Designing a minibinder against a histone-lysine N-methyltransferase 2C-like protein

The target was histone-lysine N-methyltransferase 2C-like isoform X1 from Ecdysozoa, possibly a single domain of it. The site was a hydrophobic patch formed by helices and strands, bordered by loops and several arginines.

Target sequence: MKQEWRNNVWLGRSQIQGLGLYAKKDIEKHTMIIEYTGLIIRNQIADRNERIYEQHNRGIYMFRLDDNRIIDATLQGGLARYINHSCDPNCFTDCVQIDRENKILIIASRKIQKGEELSYDYKFDVEDDQHKIPCLCGAANCRKWMN

Starting minibinder, 75 residues: QNYYDKLSKEDKEIFEELLFVMYQIKTLLEKGEKAEGYLEIFEAFIENFDIEKYVKAMTKEEYELFEEIKEILEQ

Structure prediction before any mutation:
Amino acid sequence: MKQEWRNNVWLGRSQIQGLGLYAKKDIEKHTMIIEYTGLIIRNQIADRNERIYEQHNRGIYMFRLDDNRIIDATLQGGLARYINHSCDPNCFTDCVQIDRENKILIIASRKIQKGEELSYDYKFDVEDDQHKIPCLCGAANCRKWMN
Amino acid sequence: QNYYDKLSKEDKEIFEELLFVMYQIKTLLEKGEKAEGYLEIFEAFIENFDIEKYVKAMTKEEYELFEEIKEILEQ
């Protein structure tokens, strides 16, 4: 009925890098577009998984939920993993709790016209070496640093 | 093989992502795990791209897996 990605987005060649998602129709500000899905894991497991993925030359798709937890979309993610970073994004992310599960929602930050590529700011406002943030987007030229 | 070499750099990247998705589906199903997220991605490749271009670039083994996954989606 609703909620299906087929009604809201389509997968195509990105104008930013690799693959991307595009708006299939006009999307109003603050509309929930798609969920960023994956396996919720703790930091220690994410570090181990990242090493394994690197050993196998596998793209890494991770999104930080909070200080202690990460969504690992590398092996069990969906279409939201293809949404690219932009310094001038049209979406933002919001972590909500539904039925004791944390979910990451991709939400329109402004009205999005049909045909626009979806993006959100991966940037986390951190500069020190101890606050480097791994890139969770999997962009081909990403060197693991969002900042 | 010849068709793979004729793909643009960008199309090669897309082809490699399609293969990755296909092998993730295979791995999850062999473990008895759900592959719903990757099946949706695979379906998006079929619906949103000129898939024939990438199918022509597949090896025999890759093509057999591609067809197997298509049959799963049709069930």

The structures and binding outcomes described here are all predictions, with no measurements behind them. A script chose the swaps, making each variant from the best design so far, called the template.

At the start, the binder's second helix laid I41, A44 and F45 across target L11, L19, L79 and Y82, while its E43 and E47 paired with target R6. From the first helix, binder E10 and D11 formed salt bridges with target R13, and binder E17 with target R81. A loop and the beginning of the third helix completed the interface.

The first variant was D11Q/A44V/E47Y. Binder D11 and E47 had paired with target R13 and R6, and A44 had nestled against target W5, L11 and L79. Predicted binding was sharply reduced. The variant could not be placed reliably, so crowding by valine and the loss of the acids were only plausible explanations.

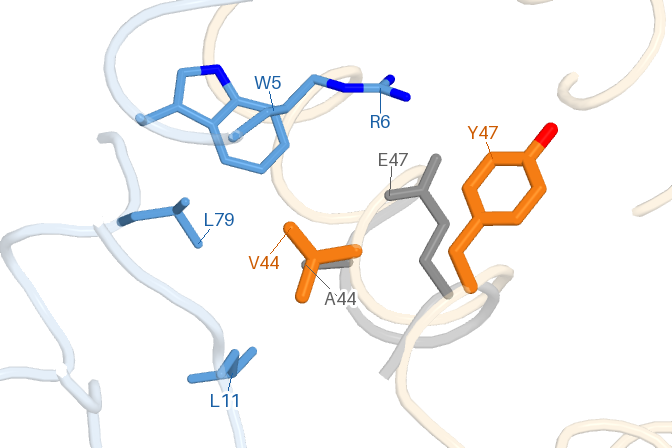
A44V and E47Y near target W5, R6, L11 and L79, with old side chains gray, new ones orange and target residues blue. Dashes in these pictures mark polar contacts in a single prediction; the text follows the consensus of the predictions, so the two can differ.

In E16K/Q24D/L28N/E36K, neither glutamate had held a steady contact, while Q24 had grazed target R58 and L75, and L28 target Q76. The set was predicted to strengthen binding and became the template. D24 formed a salt bridge with target R58, K16 hydrogen-bonded to the backbone of target N57, and N28 bonded to target L75 and Q76; K36 stayed free. Polar partners for these loops probably helped anchor the first helix.

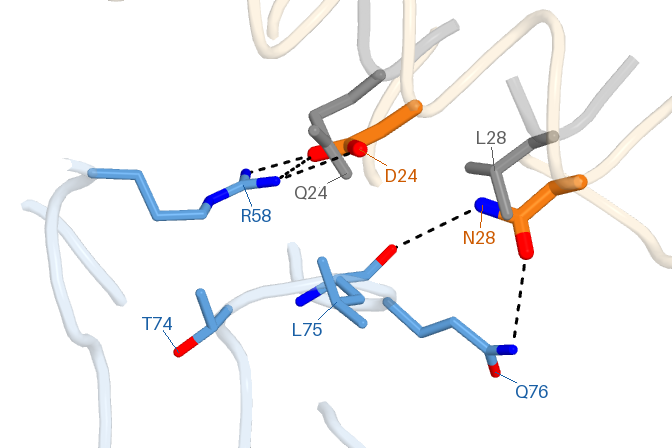
Q24D and L28N beside target R58, L75 and Q76.

Next came E17P/E40K/A44H/F49Y. E17 had bonded to target Y61, R81 and Y82, while the other three had lain along the surface that includes target W5, L11 and L19. The swaps were predicted to be very harmful, and no dependable complex emerged. Proline would remove a polar network and distort the helix, and histidine may not have fitted the alanine's space.

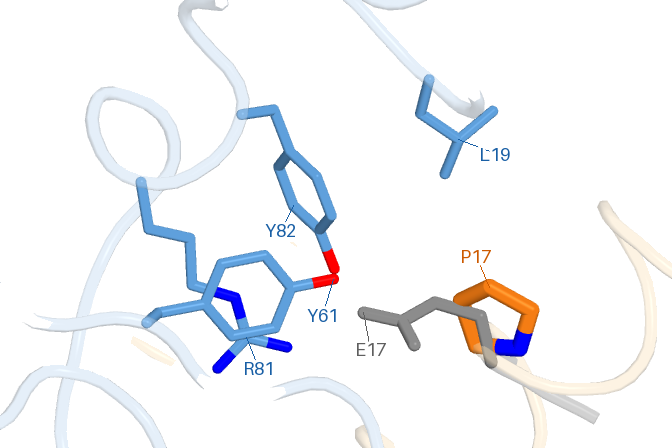
E17P laid onto the earlier design's pose, with target L19, Y61, R81 and Y82.

E10Q/N48M/D50E altered the salt bridge from E10 to target R13, the contacts of loop residue N48 with target W10 and L11, and an unengaged aspartate in the third helix. Predicted binding was improved, and all three were kept. Q10 hydrogen-bonded to target R13 and the backbone of target S14 and G18, M48 covered target L11, G12 and L19, and E50 leaned on target R13. These gains apparently outweighed the bonds lost around target Q76.

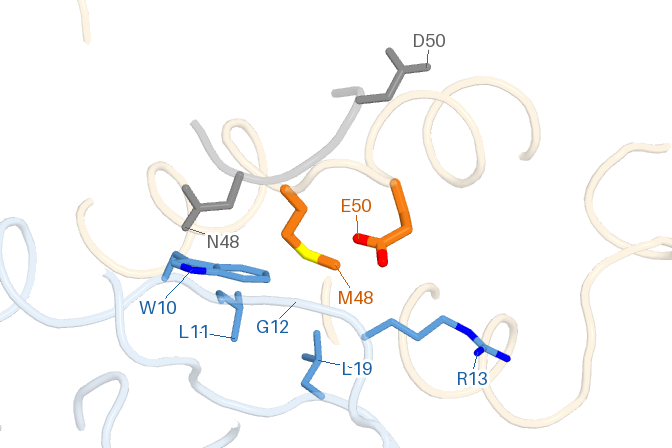
N48M and D50E with target W10, L11, G12, R13 and L19.

In E33L/Y38N/F45L, loop residue E33 had been free, Y38 had rested on target L75 and bonded to its backbone, and F45 had covered target L11 and L19. This combination was predicted to be helpful and was carried forward. N38 kept the backbone bond, L45 kept the same partners, and L33 only brushed target Q76. Smaller side chains may have let the helices settle, since binder D24 now also touched target L75, and binder I41 target R81.

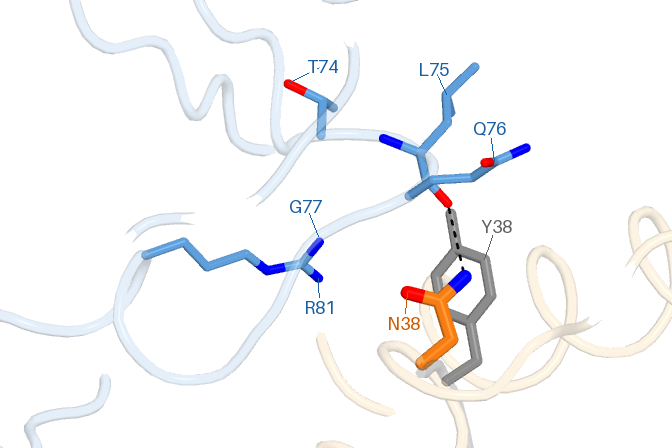
Y38N alongside target T74 to G77 and R81.

D11M/N38Q/E50Q replaced two partners of target R13 and the asparagine bonded to target L75. Predicted binding was essentially unchanged, so the template stayed. Q38 engaged more of the target loop from T74 to G77, while M11 and Q50 largely let go of target R13. Gains and losses may have cancelled, but the D11 salt bridge seemed dispensable in this setting.

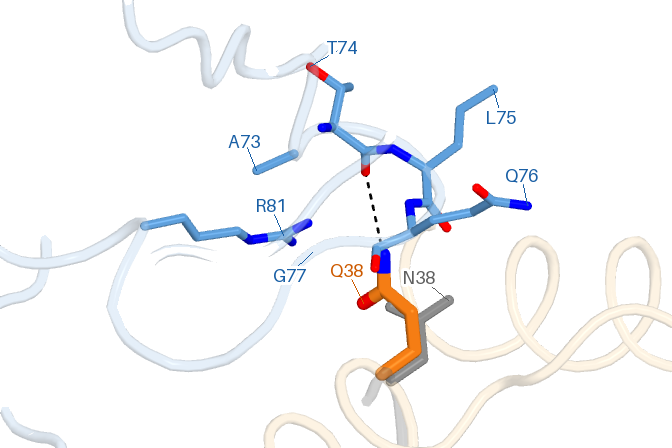
N38Q with target A73 to G77 and R81.

Q10E/D11W/I41V changed Q10, bonded to target R13, S14 and G18; D11, paired with target R13; and I41, seated on target G78, L79, R81 and Y82. It was predicted to weaken binding. E10 merely lay against the arginine, W11 found no steady partner, and V41 fell short of target R81. Lost backbone bonds and thinner packing were both likely costs.

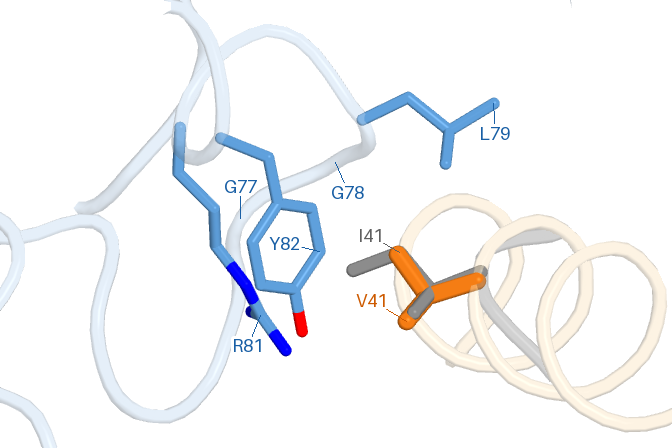
I41V against target G78, L79, R81 and Y82.

In N28D/I41G/E43Q/E50A, the same isoleucine was swapped along with N28, which had skimmed target L75 and Q76, and E43 and E50, partners of target R6 and R13. Predicted binding was greatly reduced, with no trustworthy placement. Glycine was the natural suspect, since it offers no side chain for packing and destabilizes helices, though its effect was not isolated.

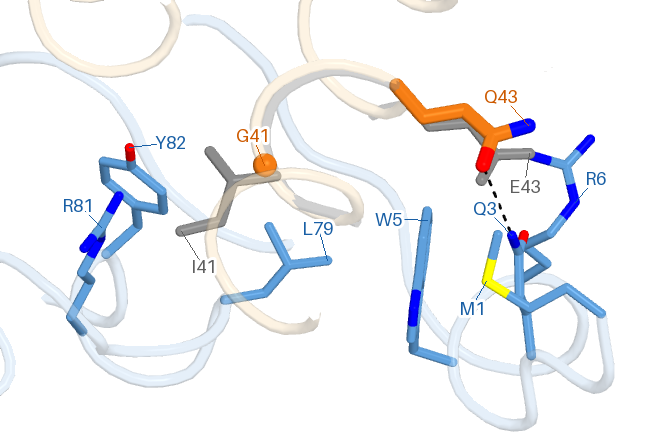
I41G and E43Q near target W5, R6, L79, R81 and Y82.

Y23M/T27S involved two first-helix residues that had made no steady target contact. The pair was predicted to be helpful and joined the template. Neither new side chain engaged the target, although binder K36 now rested against target K2. The contacts did not really explain the gain.

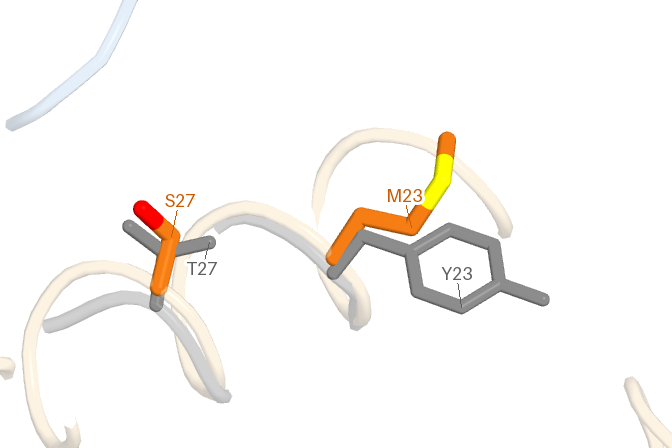
Y23M and T27S, with no target residue near enough to draw.

In F20Q/N28R/L33D, F20 had lain against target R58, N28 had contacted target L75 and Q76, and L33 had brushed target Q76. The swaps were predicted to be harmless but offered no gain and were not kept. Q20 still met target R58, R28 hydrogen-bonded to target Q76, and D33 remained marginal, suggesting some tolerance at these positions.

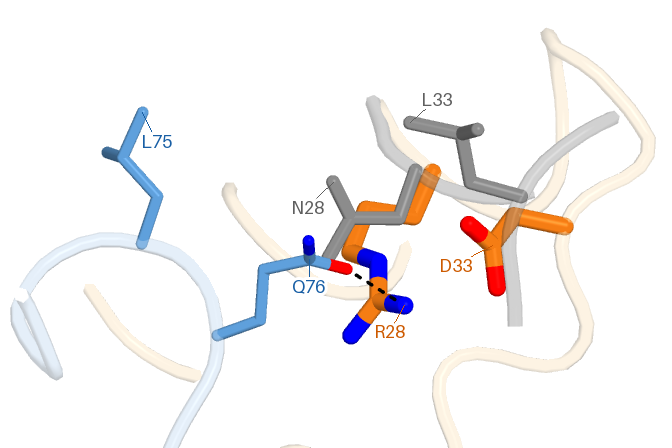
N28R and L33D beside target L75 and Q76.

Q10D/D24E/L45F changed the glutamine bonded to target R13, S14 and G18, the aspartate paired with target R58, and the leucine on target L11 and L19. Predicted binding was reduced. E24 and F45 retained those partners, but D10 hardly reached target R13, and binder N28 lost its hold. Aspartate, shorter and lacking an amide donor, probably could not reproduce the glutamine's bonds.

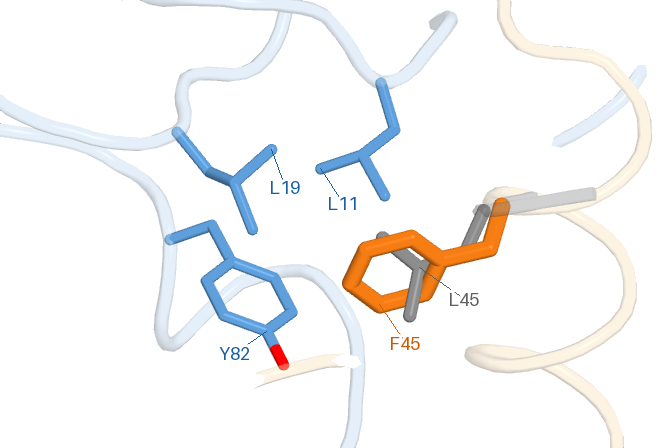
L45F facing target L11, L19 and Y82.

I41S/L45I/E50G altered two residues on the hydrophobic patch, plus E50 on target R13. It was predicted to be harmful. S41 hydrogen-bonded to target R81 but gave up the packing, I45 only grazed target L11 and Y82, and G50 had no steady contact. A new polar bond seemed poor compensation for uncovering the patch.

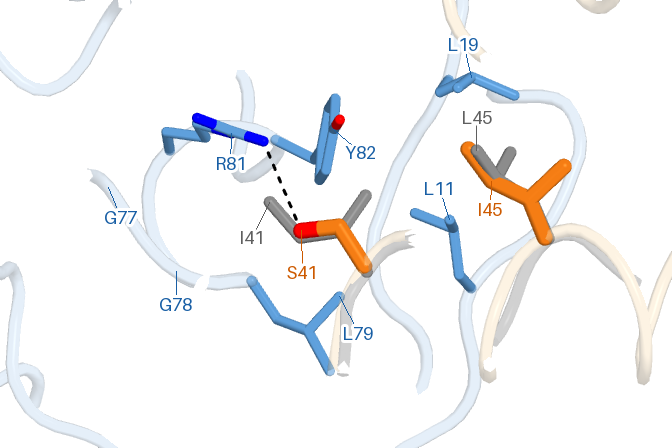
I41S and L45I with target L11, L19, L79, R81 and Y82.

In F20I/D24N/L45K, F20 and D24 had both engaged target R58, and L45 had covered target L11 and L19. The set was predicted to weaken binding severely. I20 scarcely met the arginine, N24 lost the salt bridge, and K45 left the leucines to bond with target Y82. Removing a matched charge while putting another on the hydrophobic face probably compounded the damage.

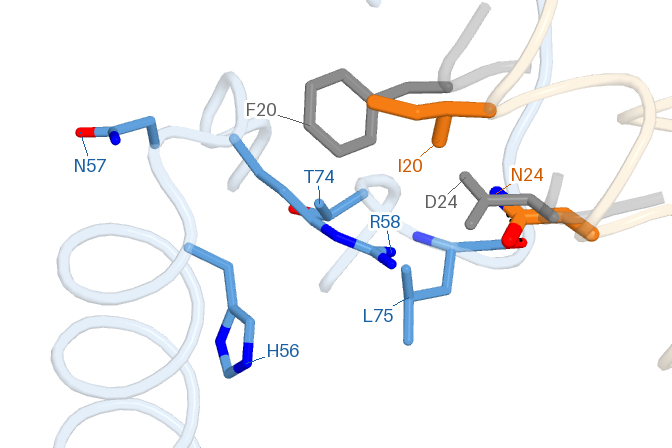
D24N and F20I near target N57, R58 and L75.

D11R/E17R/A44K/E47L replaced the acids paired with target R13, R81 and R6, and the alanine against target L11 and L79. Predicted binding was drastically reduced, and the binder had no reliable position. Repulsion from the site's arginines was a reasonable inference, as was a lack of room for lysine.

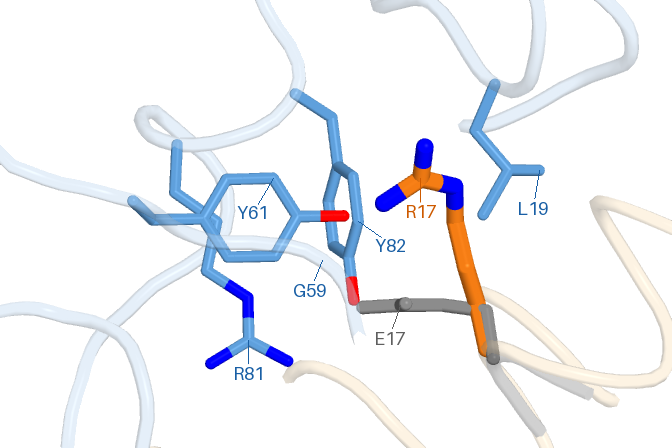
E17R superimposed on the earlier design's pose, with target L19, Y61, R81 and Y82.

Q10N/K36W/E40W shortened the glutamine at target R13, S14 and G18 and replaced the residues resting on target K2 and W5. It was predicted to be very harmful. W40 still touched target W5, but N10 and W36 held nothing steadily. Asparagine has the same amide as glutamine, so reach may have mattered, although the tryptophans could share the blame.

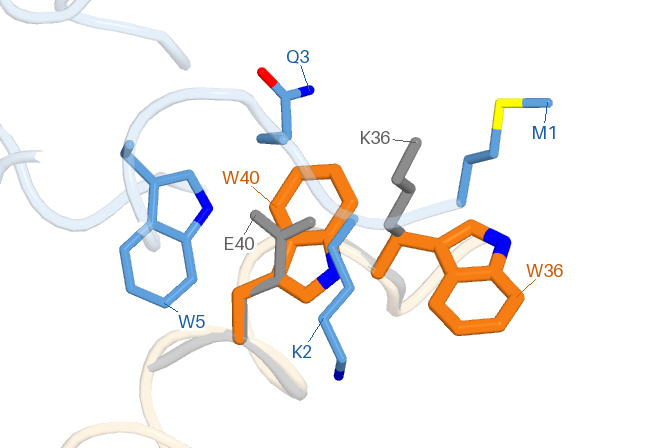
E40W and K36W beside target K2 and W5.

In K36M/N38M/E47T, K36 had touched target K2, N38 had bonded to the backbone of target L75 and G77, and E47 had paired with target R6. Predicted binding was reduced. M36 kept its partner and M38 spread over target L75 to G77 and R81, but T47 disengaged and binder Q10 lost its backbone bonds. The added packing apparently did not repay the polar losses.

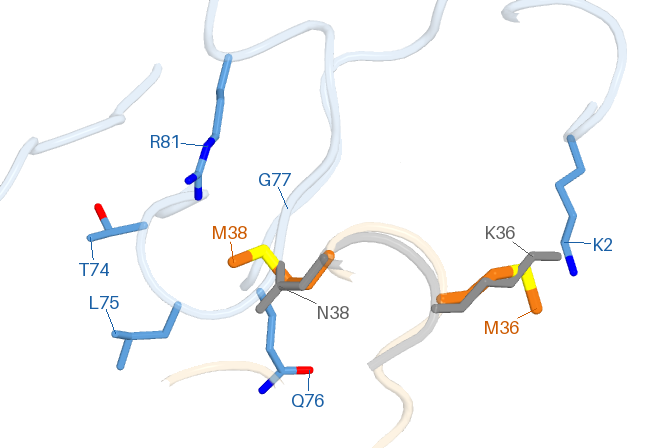
N38M and K36M with target K2, T74 to G77 and R81.

I14M/F20Y/E47A changed the isoleucine on target R13, G18 and L19, along with partners of target R58 and R6. It was predicted to weaken binding greatly. Y20 added a bond to the backbone of target H56, but M14 lost target G18, A47 made no steady contact, and binder Q10 lost its hydrogen bonds. Methionine may have unsettled the neighbouring glutamine, adding to the cost of the missing salt bridge.

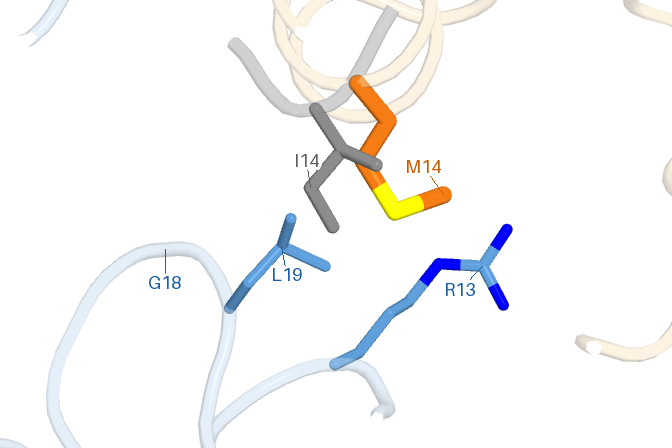
I14M against target R13, G18 and L19.

In E13D/V21D/D24E, binder E13 had lightly touched target G18, V21 had skimmed target R81 and Y82, and D24 had engaged target R58 and L75. Predicted binding was sharply reduced. Neither new aspartate found a partner, and E24 kept the salt bridge but left target L75. Binder N28 and N38 also lost backbone bonds. A charge at position 21, close to binder E17 and the hydrophobic patch, may have been costly.

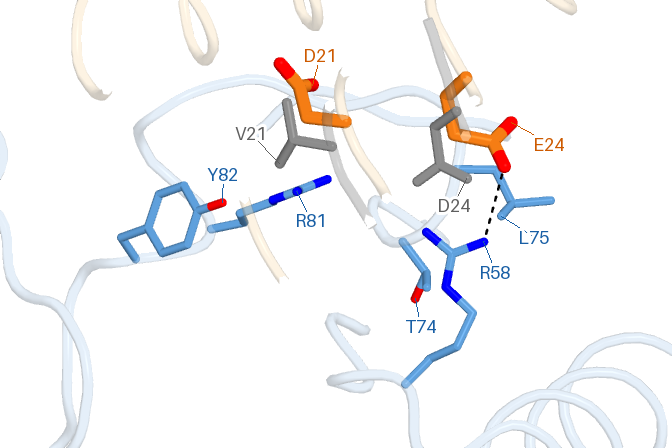
D24E and V21D near target R58, L75, R81 and Y82.

The best design overall was the template completed by Y23M/T27S, with predicted binding far better than at the start and a confidently modelled interface. It carried E10Q/E16K/Y23M/Q24D/T27S/L28N/E33L/E36K/Y38N/F45L/N48M/D50E.

Final sequence: QNYYDKLSKQDKEIFKELLFVMMDIKSNLEKGLKAKGNLEIFEALIEMFEIEKYVKAMTKEEYELFEEIKEILEQ

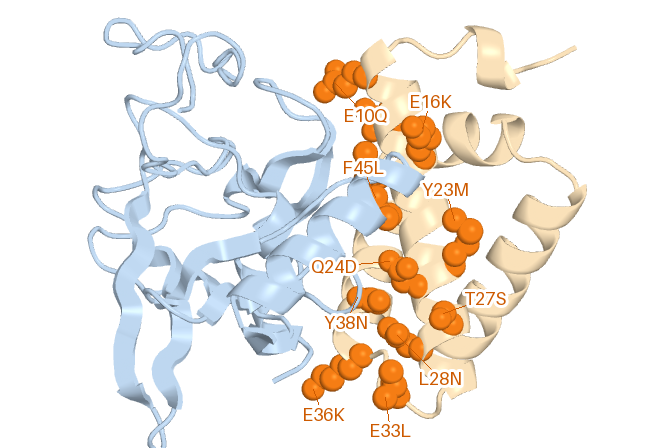
The whole final complex, with the target pale blue, the binder pale orange and side chains that differ from the start as orange spheres.

The predictions favored a hydrophobic centre ringed by well-matched polar groups, although swaps always came in sets and individual roles remain inferences. The centre was best served by binder I14, I41, L45 and M48 over the patch around target L11, L19, L79 and Y82, with a small alanine at 44. Around it, the favored acids were E17 for target R81, Y61 and Y82, D24 for target R58, and E43 and E47 for target R6. Exposed target backbone suited glutamine at binder position 10, lysine at 16 and an amide at 38, while positions 11, 20, 28, 33 and 50 accepted some change. The predictions argued against shrinking I41, enlarging A44, shortening Q10, removing the acid at 47, placing charge at 21 or 45, and putting proline or a positive residue at 17.